# Mutating a nanobody against a Chryseobacterium DUF1801 protein

The starting design was a 112-residue nanobody, modelled against a DUF1801 domain-containing protein from an unclassified Chryseobacterium.

Target: MEQYNPFVDEYIEKSQEFAQPILAHIREVVHEVCPEIEEAIKWKFPTFMYKGKILCSMVSFKAYCSMGFWLHDDMKTIKNLETDVEKTNMFSLGKITKLEDLPSKPLLKKIILEAVELTEMGVKLKKASPSKVEIEVPDYFQKV

Starting design: EVQLVESGGGLVQAGGSLRLSCVASGITSEDDMLAWYRQPPGNERDWVATIMEDYTRYADSVKGRFTVSRDNAKNTLYLQMNSLEPEDTATYYCWDMTNEIWGQGTLVTVSS

Backbone model:
Amino acid sequence: MEQYNPFVDEYIEKSQEFAQPILAHIREVVHEVCPEIEEAIKWKFPTFMYKGKILCSMVSFKAYCSMGFWLHDDMKTIKNLETDVEKTNMFSLGKITKLEDLPSKPLLKKIILEAVELTEMGVKLKKASPSKVEIEVPDYFQKV
Amino acid sequence: EVQLVESGGGLVQAGGSLRLSCVASGITSEDDMLAWYRQPPGNERDWVATIMEDYTRYADSVKGRFTVSRDNAKNTLYLQMNSLEPEDTATYYCWDMTNEIWGQGTLVTVSS
């Protein structure tokens, strides 16, 4: 897996103009916090891989972009952001239409660093299985 | 071009069960991330459950009661809803995140 993947370049280039600086900023901060980060495309969107495990992803839609963390449910920094529990969102950082909608750069770094630390501790999601197998389902995008 | 059609909604008493289906027509990928959302009357659309490959996730309010599953041979997403509560009353939508396509929704009403 490459640290900088040309398909992520392509993804950013093909996104809406409002999203391009946002996605570029997210990518920059991820690499600053985690120099060993590797980039992949999963589910057709940029996914940041740390030591062979999914750390986080970023996504761009027509009207907004977002960023999601694989270990969302175990992350205290994400829970601290969600003081307004009336909002339900599949992605950790919600709907982002401008740079100011992101956490400040210091806070975003703290969030990414927590994800790195949890990944190093071996925290991971368990896969869903056929209905005959007992399943522990980690809720990585749980409503808090 | 992908289209999603939900079905299986209806009126059910509290404590009951219901199974929703979402049939995809057109070209879809097994890599697509699919989700169920619901919109309670007079409220915003809330995330319910997501399936991506072998992984599933659930909102806290439905965890342990709802199960999302996928039948790739039938191009169909399912939501099994057990132990229904009046708070589960909503229009339920399936969503294909990859294509940004919503279904038209199916109404579930849970009576006391």
């Amino acid at each position: 897996m490459e640290q900088y993947n040309p398909f992520v370049d392509e993804y950013i280039e093909k996104s809406q103009e409002f999203a391009q600086p946002i996605l570029a900023h997210i990518r920059e901060v991820v690499h600053e916090v985690c120099p060993e980060i590797e980039e992949a495309i999963k589910w057709k969107f940029p996914t940041f891989m740390y030591k062979g495990k999914i750390l986080c992803s970023m996504v761009s839609f027509k009207a907004y972009c977002s960023m999601g963390f694989w270990l969302h449910d175990d992350m205290k920094t994400i829970k601290n952001l969600e003081t307004d529990v009336e909002k339900t969102n599949m992605f950790s950082l919600g709907k982002i239409t401008k740079l100011e909608d992101l956490p400040s750069k210091p806070l975003l770094k703290k969030i990414i660093l927590e994800a790195v630390e949890l990944t190093e501790m071996g925290v991971k999601l368990k896969k869903a299985s056929p209905s005959k197998v007992e399943i522990e389902v980690p809720d990585y995008f749980q409503k808090v | 071009e992908v289209q999603l059609v939900e079905s299986g909604g209806g009126l059910v008493q509290a404590g009951g069960s219901l199974r929703l289906s979402c049939v995809a027509s057109g070209i879809t990928s097994e890599d697509d991330m699919l989700a169920w959302y619901r919109q309670p009357p007079g409220n915003e659309r809330d995330w319910v459950a997501t399936i991506m490959e072998d992984y599933t996730r659930y909102a806290d309010s439905v965890k342990g009661r709802f199960t999302v599953s996928r039948d790739n041979a039938k191009n169909t997403l399912y939501l099994q809803m057990n132990s229904l509560e009046p708070e589960d009353t909503a229009t339920y939508y399936c969503w294909d995140m990859t294509n940004e396509i919503w279904g038209q929704g199916t109404l579930v009403t849970v009576s006391s």

The binder's Met33 and Met97 rested on target Phe45 and Met90, while CDR2 lay against target Trp43 and Trp70. Binder Asp32 formed a salt bridge with target Lys44.

All structures and binding effects here, however plausible, were computed rather than measured. Numbering is sequential along each chain, and residues belong to the binder unless marked as the target's.

## Trial 1: Arg57→Thr and Glu100→Tyr

Arg57 in CDR2 lay against target Asp139 and Tyr140. Glu100 in CDR3 touched target Phe61 and hydrogen-bonded to the backbone of target Lys62. The predicted effect of the pair was weaker binding. No reliable pose emerged, and neither mutation could be blamed alone.

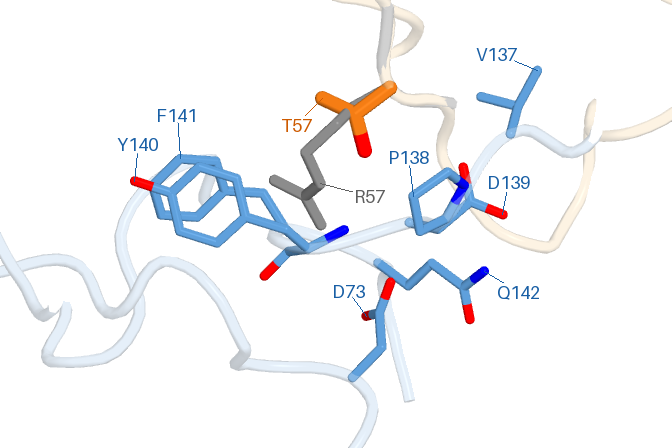
Arg57→Thr overlaid on the earlier pose near target Asp139 and Tyr140, with the old side chain gray, the new one orange and target residues blue. The close-ups each come from a single predicted structure, whose polar contacts are dashed; only those that persist from model to model count as bonds in the text.

## Trial 2: Arg57→Pro

Arg57, beside target Asp139 and Tyr140, was now changed alone. The binder bearing proline was predicted to stick far worse than the current lead. It could not be placed reliably; proline may have distorted the backbone besides removing arginine's contacts.

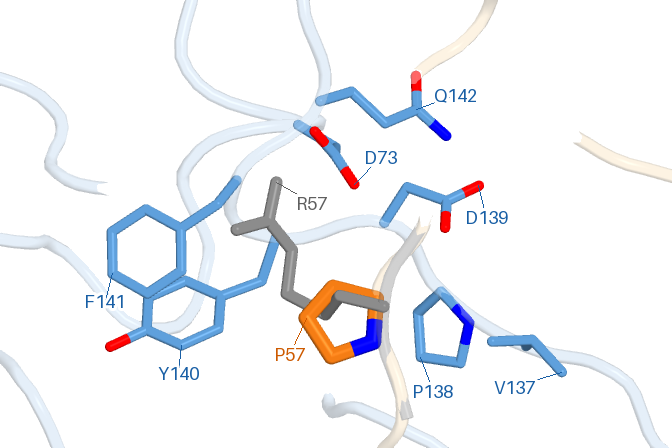
Arg57→Pro overlaid on the earlier pose near target Asp73, Asp139 and Tyr140.

## Trial 3: Tyr58→Ala

Tyr58 in CDR2 had no consistent contact with the target. There was reason to expect about the same binding with alanine. It made no lasting contact either, suggesting that this side chain contributed little. The mutation was not kept.

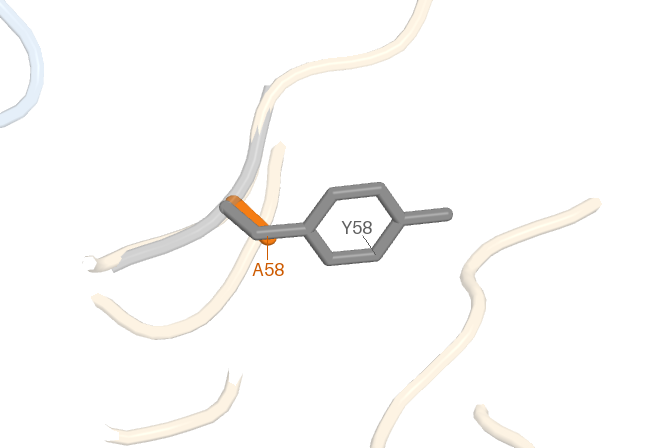
Tyr58→Ala, with the old binder overlaid on the new pose and no target residue close enough to draw.

## Trial 4: Asp31→Gly and Thr98→Val

Asp31 in CDR1 grazed target Trp43, and Thr98 in CDR3 leaned on target Lys44. The pair tended to leave predicted binding alone and was not kept. Both contacts persisted, although the binder shifted, breaking Asp32's salt bridge and bringing Asp60 near the similarly charged target Glu86.

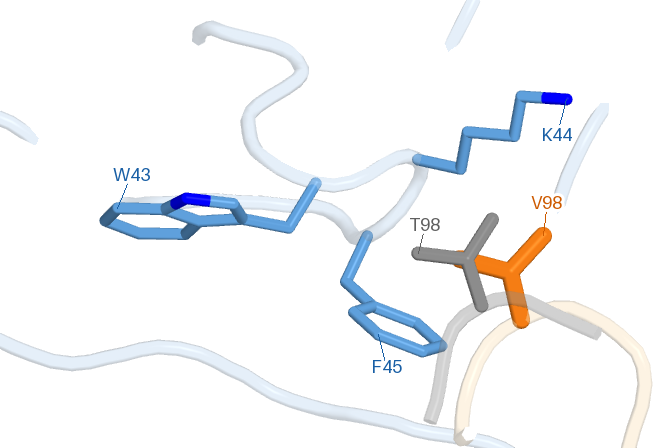
Thr98→Val beside target Trp43, Lys44 and Phe45.

## Trial 5: Arg57→Glu

This mutation reversed the charge lying against target Asp139 and Tyr140. In a word, the prediction was worse. Glutamate hydrogen-bonded to target His72 and Asn89 but sat near target Asp73, and the shifted binder lost some packing against target Phe45 and Met90. Repulsion and lost packing probably outweighed the new bonds.

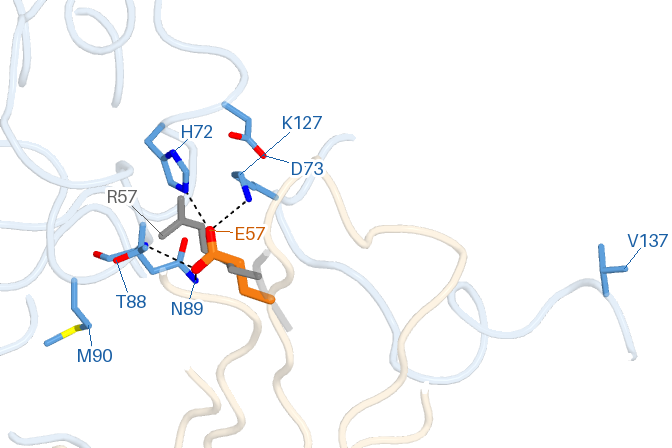
Arg57→Glu among target His72, Asp73 and Asn89.

## Trial 6: Tyr55→Glu

Tyr55 in CDR2 rested against target Trp70. The expected effect of glutamate was weaker binding. It still reached that ring, but the binder moved, and Trp47 and Trp95 lost target Met90. A carboxylate was probably a poor partner for this aromatic surface.

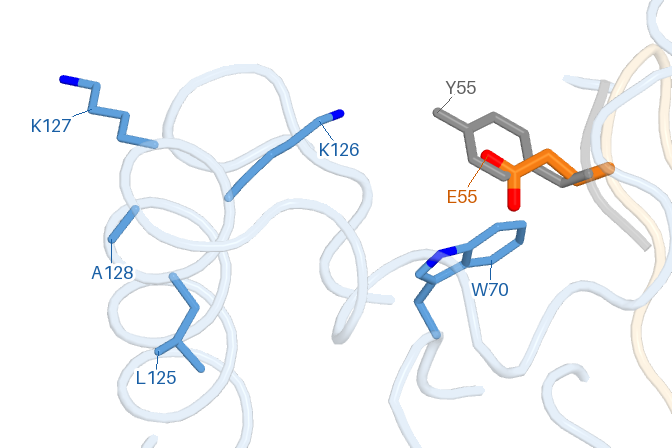
Tyr55→Glu near target Trp70, Leu125 and Lys127.

## Trial 7: Glu53→Asp and Thr98→Ser

Glu53 in CDR2 touched target Trp43, and Thr98 touched target Lys44. The binder bearing both smaller residues was predicted to stick better and became the current lead.

In a shifted pose, Asp53 hydrogen-bonded to target Trp43, Ser98 to that residue's backbone, and Asn99 to target Lys44, while Trp95 left target Met90. Short polar groups may have fitted this loop better, though neither mutation could be credited separately.

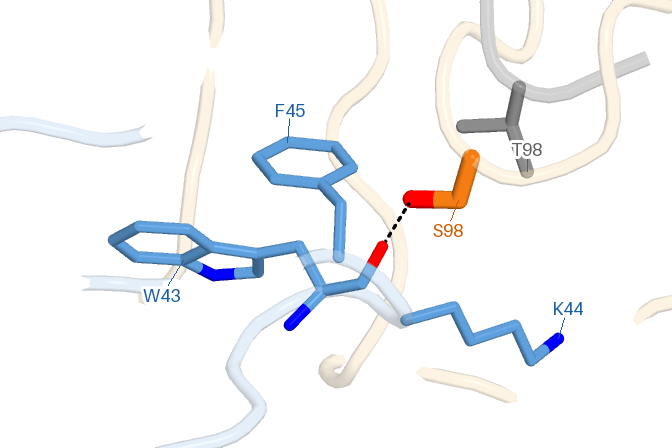
Thr98→Ser beside target Trp43, Lys44 and Phe45.

## Trial 8: Asp31→Gln and Thr56→Arg

Asp31 only brushed target Trp43, and Thr56 in CDR2 had no regular partner. There was reason to expect much weaker binding from this pair. Neither replacement gained contacts. The binder shifted, giving Tyr55 a hydrogen bond to the backbone of target Trp70 but breaking Asp53's bond to target Trp43. That loss may have contributed, but hardly explained so large a drop.

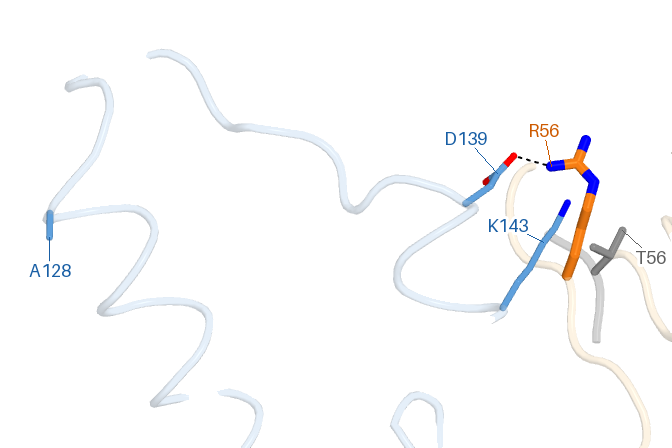
Thr56→Arg near target Ala128, Asp139 and Lys143.

## Trial 9: Asp32→Asn

Asp32 in CDR1 paired with target Lys44. Its neutral counterpart tended to worsen predicted binding. Asn32 merely grazed target Trp43. Asp53's hydrogen bond also disappeared, as did a salt bridge that Arg57 had by then formed with target Asp73. The negative charge probably helped position this lead.

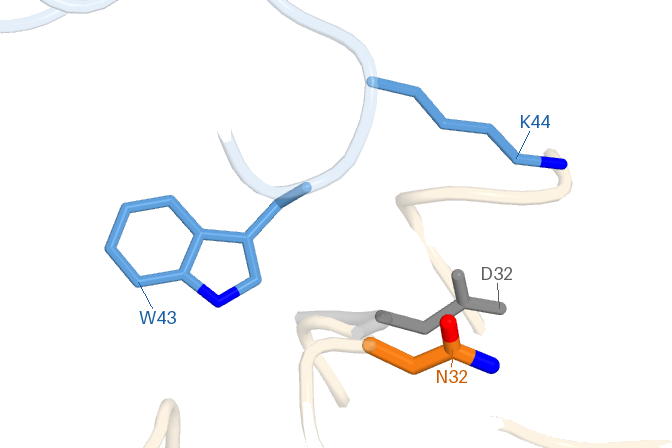
Asp32→Asn beside target Trp43 and Lys44.

## Trial 10: Met52→Ala

Met52 in CDR2 now lay against target Trp43 and Trp70. The one-word verdict on predicted binding was better, and alanine was carried forward. It touched both rings, although Arg57's salt bridge and Glu100's hydrogen bond were lost. The contacts did not explain the gain; perhaps a methyl group relieved crowding.

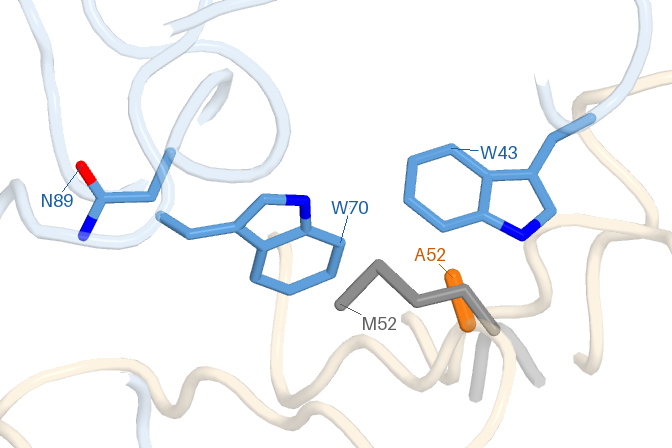
Met52→Ala near target Trp43, Trp70 and Asn89.

## Trial 11: Tyr55→Trp and Glu100→Gly

Tyr55 contacted target Trp70, Leu125 and Lys127, while Glu100 touched target Phe61. The computed effect of the pair was weaker binding. In a shifted pose, Trp55 kept target Trp70, bonded to its backbone and reached target Tyr140, but left its other partners. Gly100 made no stable contact. Either excess bulk or lost CDR3 packing could have been responsible.

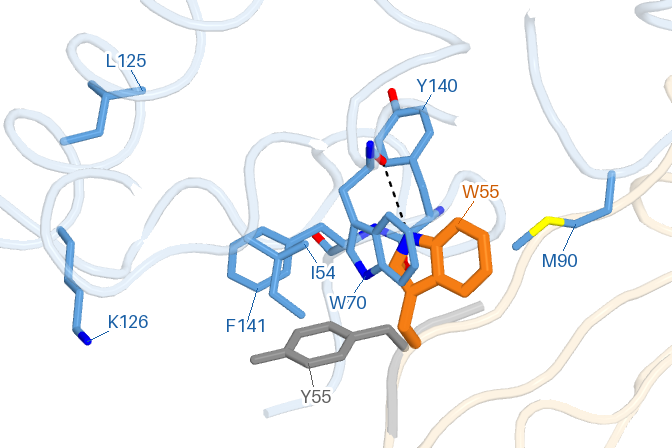
Tyr55→Trp among target Trp70, Leu125 and Tyr140.

## Trial 12: Ala59→Arg

Ala59 in CDR2 scarcely reached target Glu86. The binder bearing arginine was predicted to stick about as well as the current lead, which stayed. Arg59 formed no salt bridge with that glutamate, and Arg57's bridge to target Asp73 returned without evident benefit.

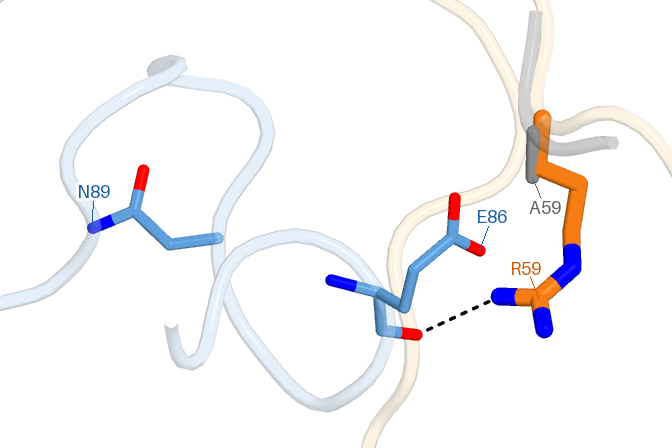
Ala59→Arg near target Glu86 and Asn89.

## Trial 13: Ala59→Ser

This mutation added a hydroxyl where Ala59 skimmed target Glu86. There was reason to expect neither stronger nor weaker binding, so alanine stayed. Serine remained just as peripheral, and a new salt bridge between Asp46 and target Lys87 apparently added little.

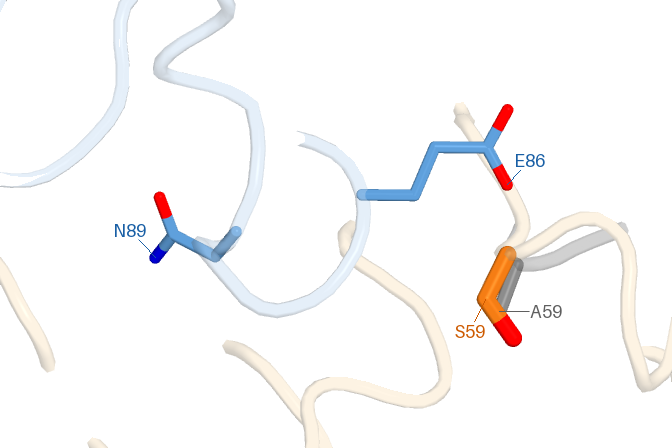
Ala59→Ser near target Glu86 and Asn89.

## Trial 14: Ala59→Phe

An aromatic ring was next placed where Ala59 brushed target Glu86. It tended to leave modelled binding unchanged and was not kept. Phe59 lay against target Lys87, and Arg57's salt bridge returned. Such tolerance of different chemistries suggested a position on the rim of the interface.

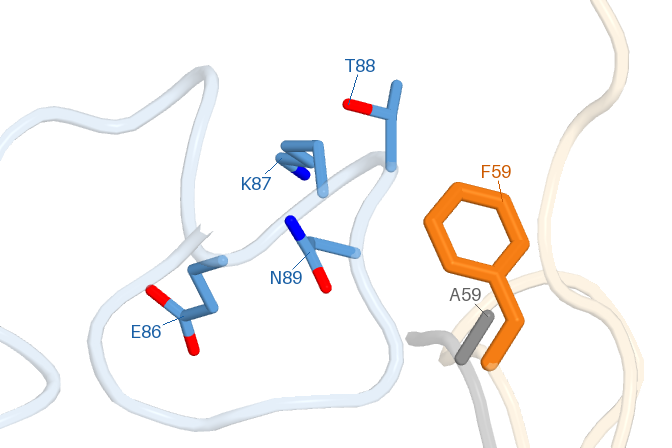
Ala59→Phe beside target Glu86 and Lys87.

## Trial 15: Tyr55→Leu

Tyr55 still rested on target Trp70, Leu125 and Lys127. Summed up in a word, the prediction for leucine was better, and it joined the current lead. Leu55 kept those partners and added target Trp43, while Arg57 regained its salt bridge. A medium-sized hydrophobic side chain probably fitted here better than a large ring or a charge.

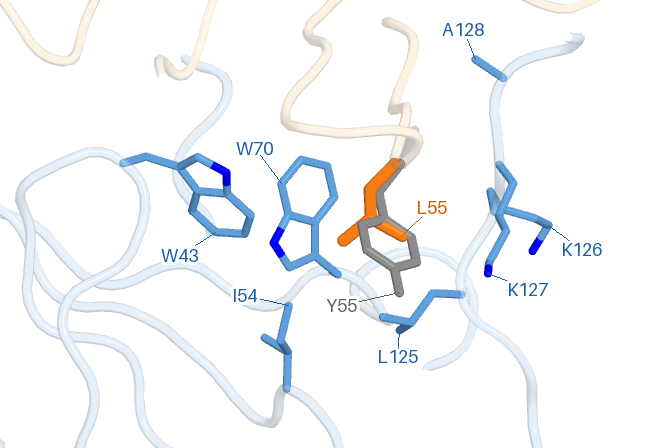
Tyr55→Leu among target Trp43, Trp70, Leu125 and Lys127.

## Trial 16: Trp95→His

Trp95 in CDR3 leaned on target Phe61. The predicted effect of histidine was stronger binding, and it was carried forward. His95 had no persistent target contact, so the contacts left the gain unexplained. A smaller ring may have let its neighbours settle more easily.

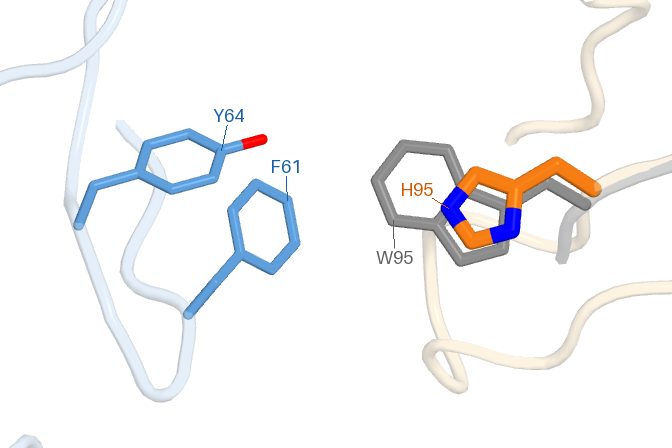
Trp95→His near target Phe61 and Tyr64.

## Trial 17: Asp53→Gly and Leu55→Thr

Asp53 hydrogen-bonded to target Trp43, and Leu55 touched target Trp43, Trp70 and Leu125. The binder bearing both mutations was predicted to stick far worse than the current lead.

Gly53 only grazed target Trp43, and Thr55 retained just target Trp70. As the pose shifted, Met33 and Ala52 lost target Trp70, and Asp54 lost its packing against target Lys127. Together, the mutations probably loosened CDR2's fit.

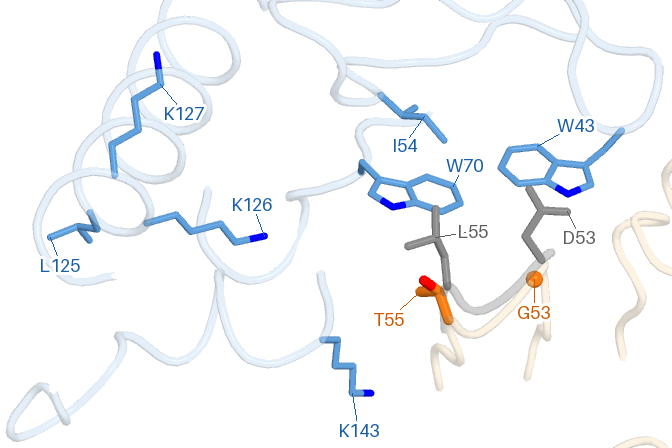
Leu55→Thr and Asp53→Gly near target Trp43, Trp70 and Leu125.

## The final design and what the target favored

The best design came from trial 16 and carried Met52→Ala, Glu53→Asp, Tyr55→Leu, Trp95→His and Thr98→Ser. It was predicted to bind far better than the starting design, with a confidently modelled interface.

Final design: EVQLVESGGGLVQAGGSLRLSCVASGITSEDDMLAWYRQPPGNERDWVATIADDLTRYADSVKGRFTVSRDNAKNTLYLQMNSLEPEDTATYYCHDMSNEIWGQGTLVTVSS

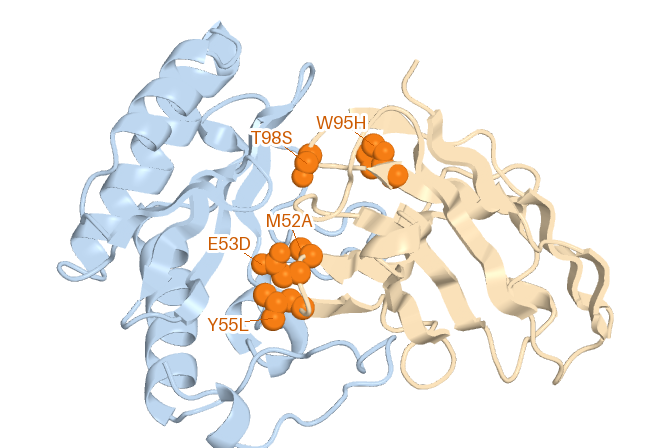
The final complex, with the target pale blue, the binder pale orange and the mutated side chains as orange spheres.

The predictions favored a close hydrophobic fit over target Trp43, Trp70, Met90 and Phe91. Met33, Trp47 and Met97 helped cover this surface, though they were never varied. Beside the target's tryptophans, position 52 did better with a small side chain and position 55 with a medium aliphatic one. Histidine was preferred to tryptophan at 95.

Around that core, the predictions favored short polar residues facing target Trp43 and Lys44: Asp53 and Ser98, introduced together, alongside Asn99. Aspartate outperformed asparagine at 32, although its salt bridge was not among the final contacts. Asp54 paired with target Lys127, and Arg57 with target Asp73. Arginine fared best at 57, even though that bridge alone did not track the outcomes.

Positions 58 and 59 offered little. The predictions argued against acid at 55 or 57 and proline at 57. They also disfavored, as pairs, Gln31 with Arg56, Thr57 with Tyr100, Trp55 with Gly100, and Gly53 with Thr55.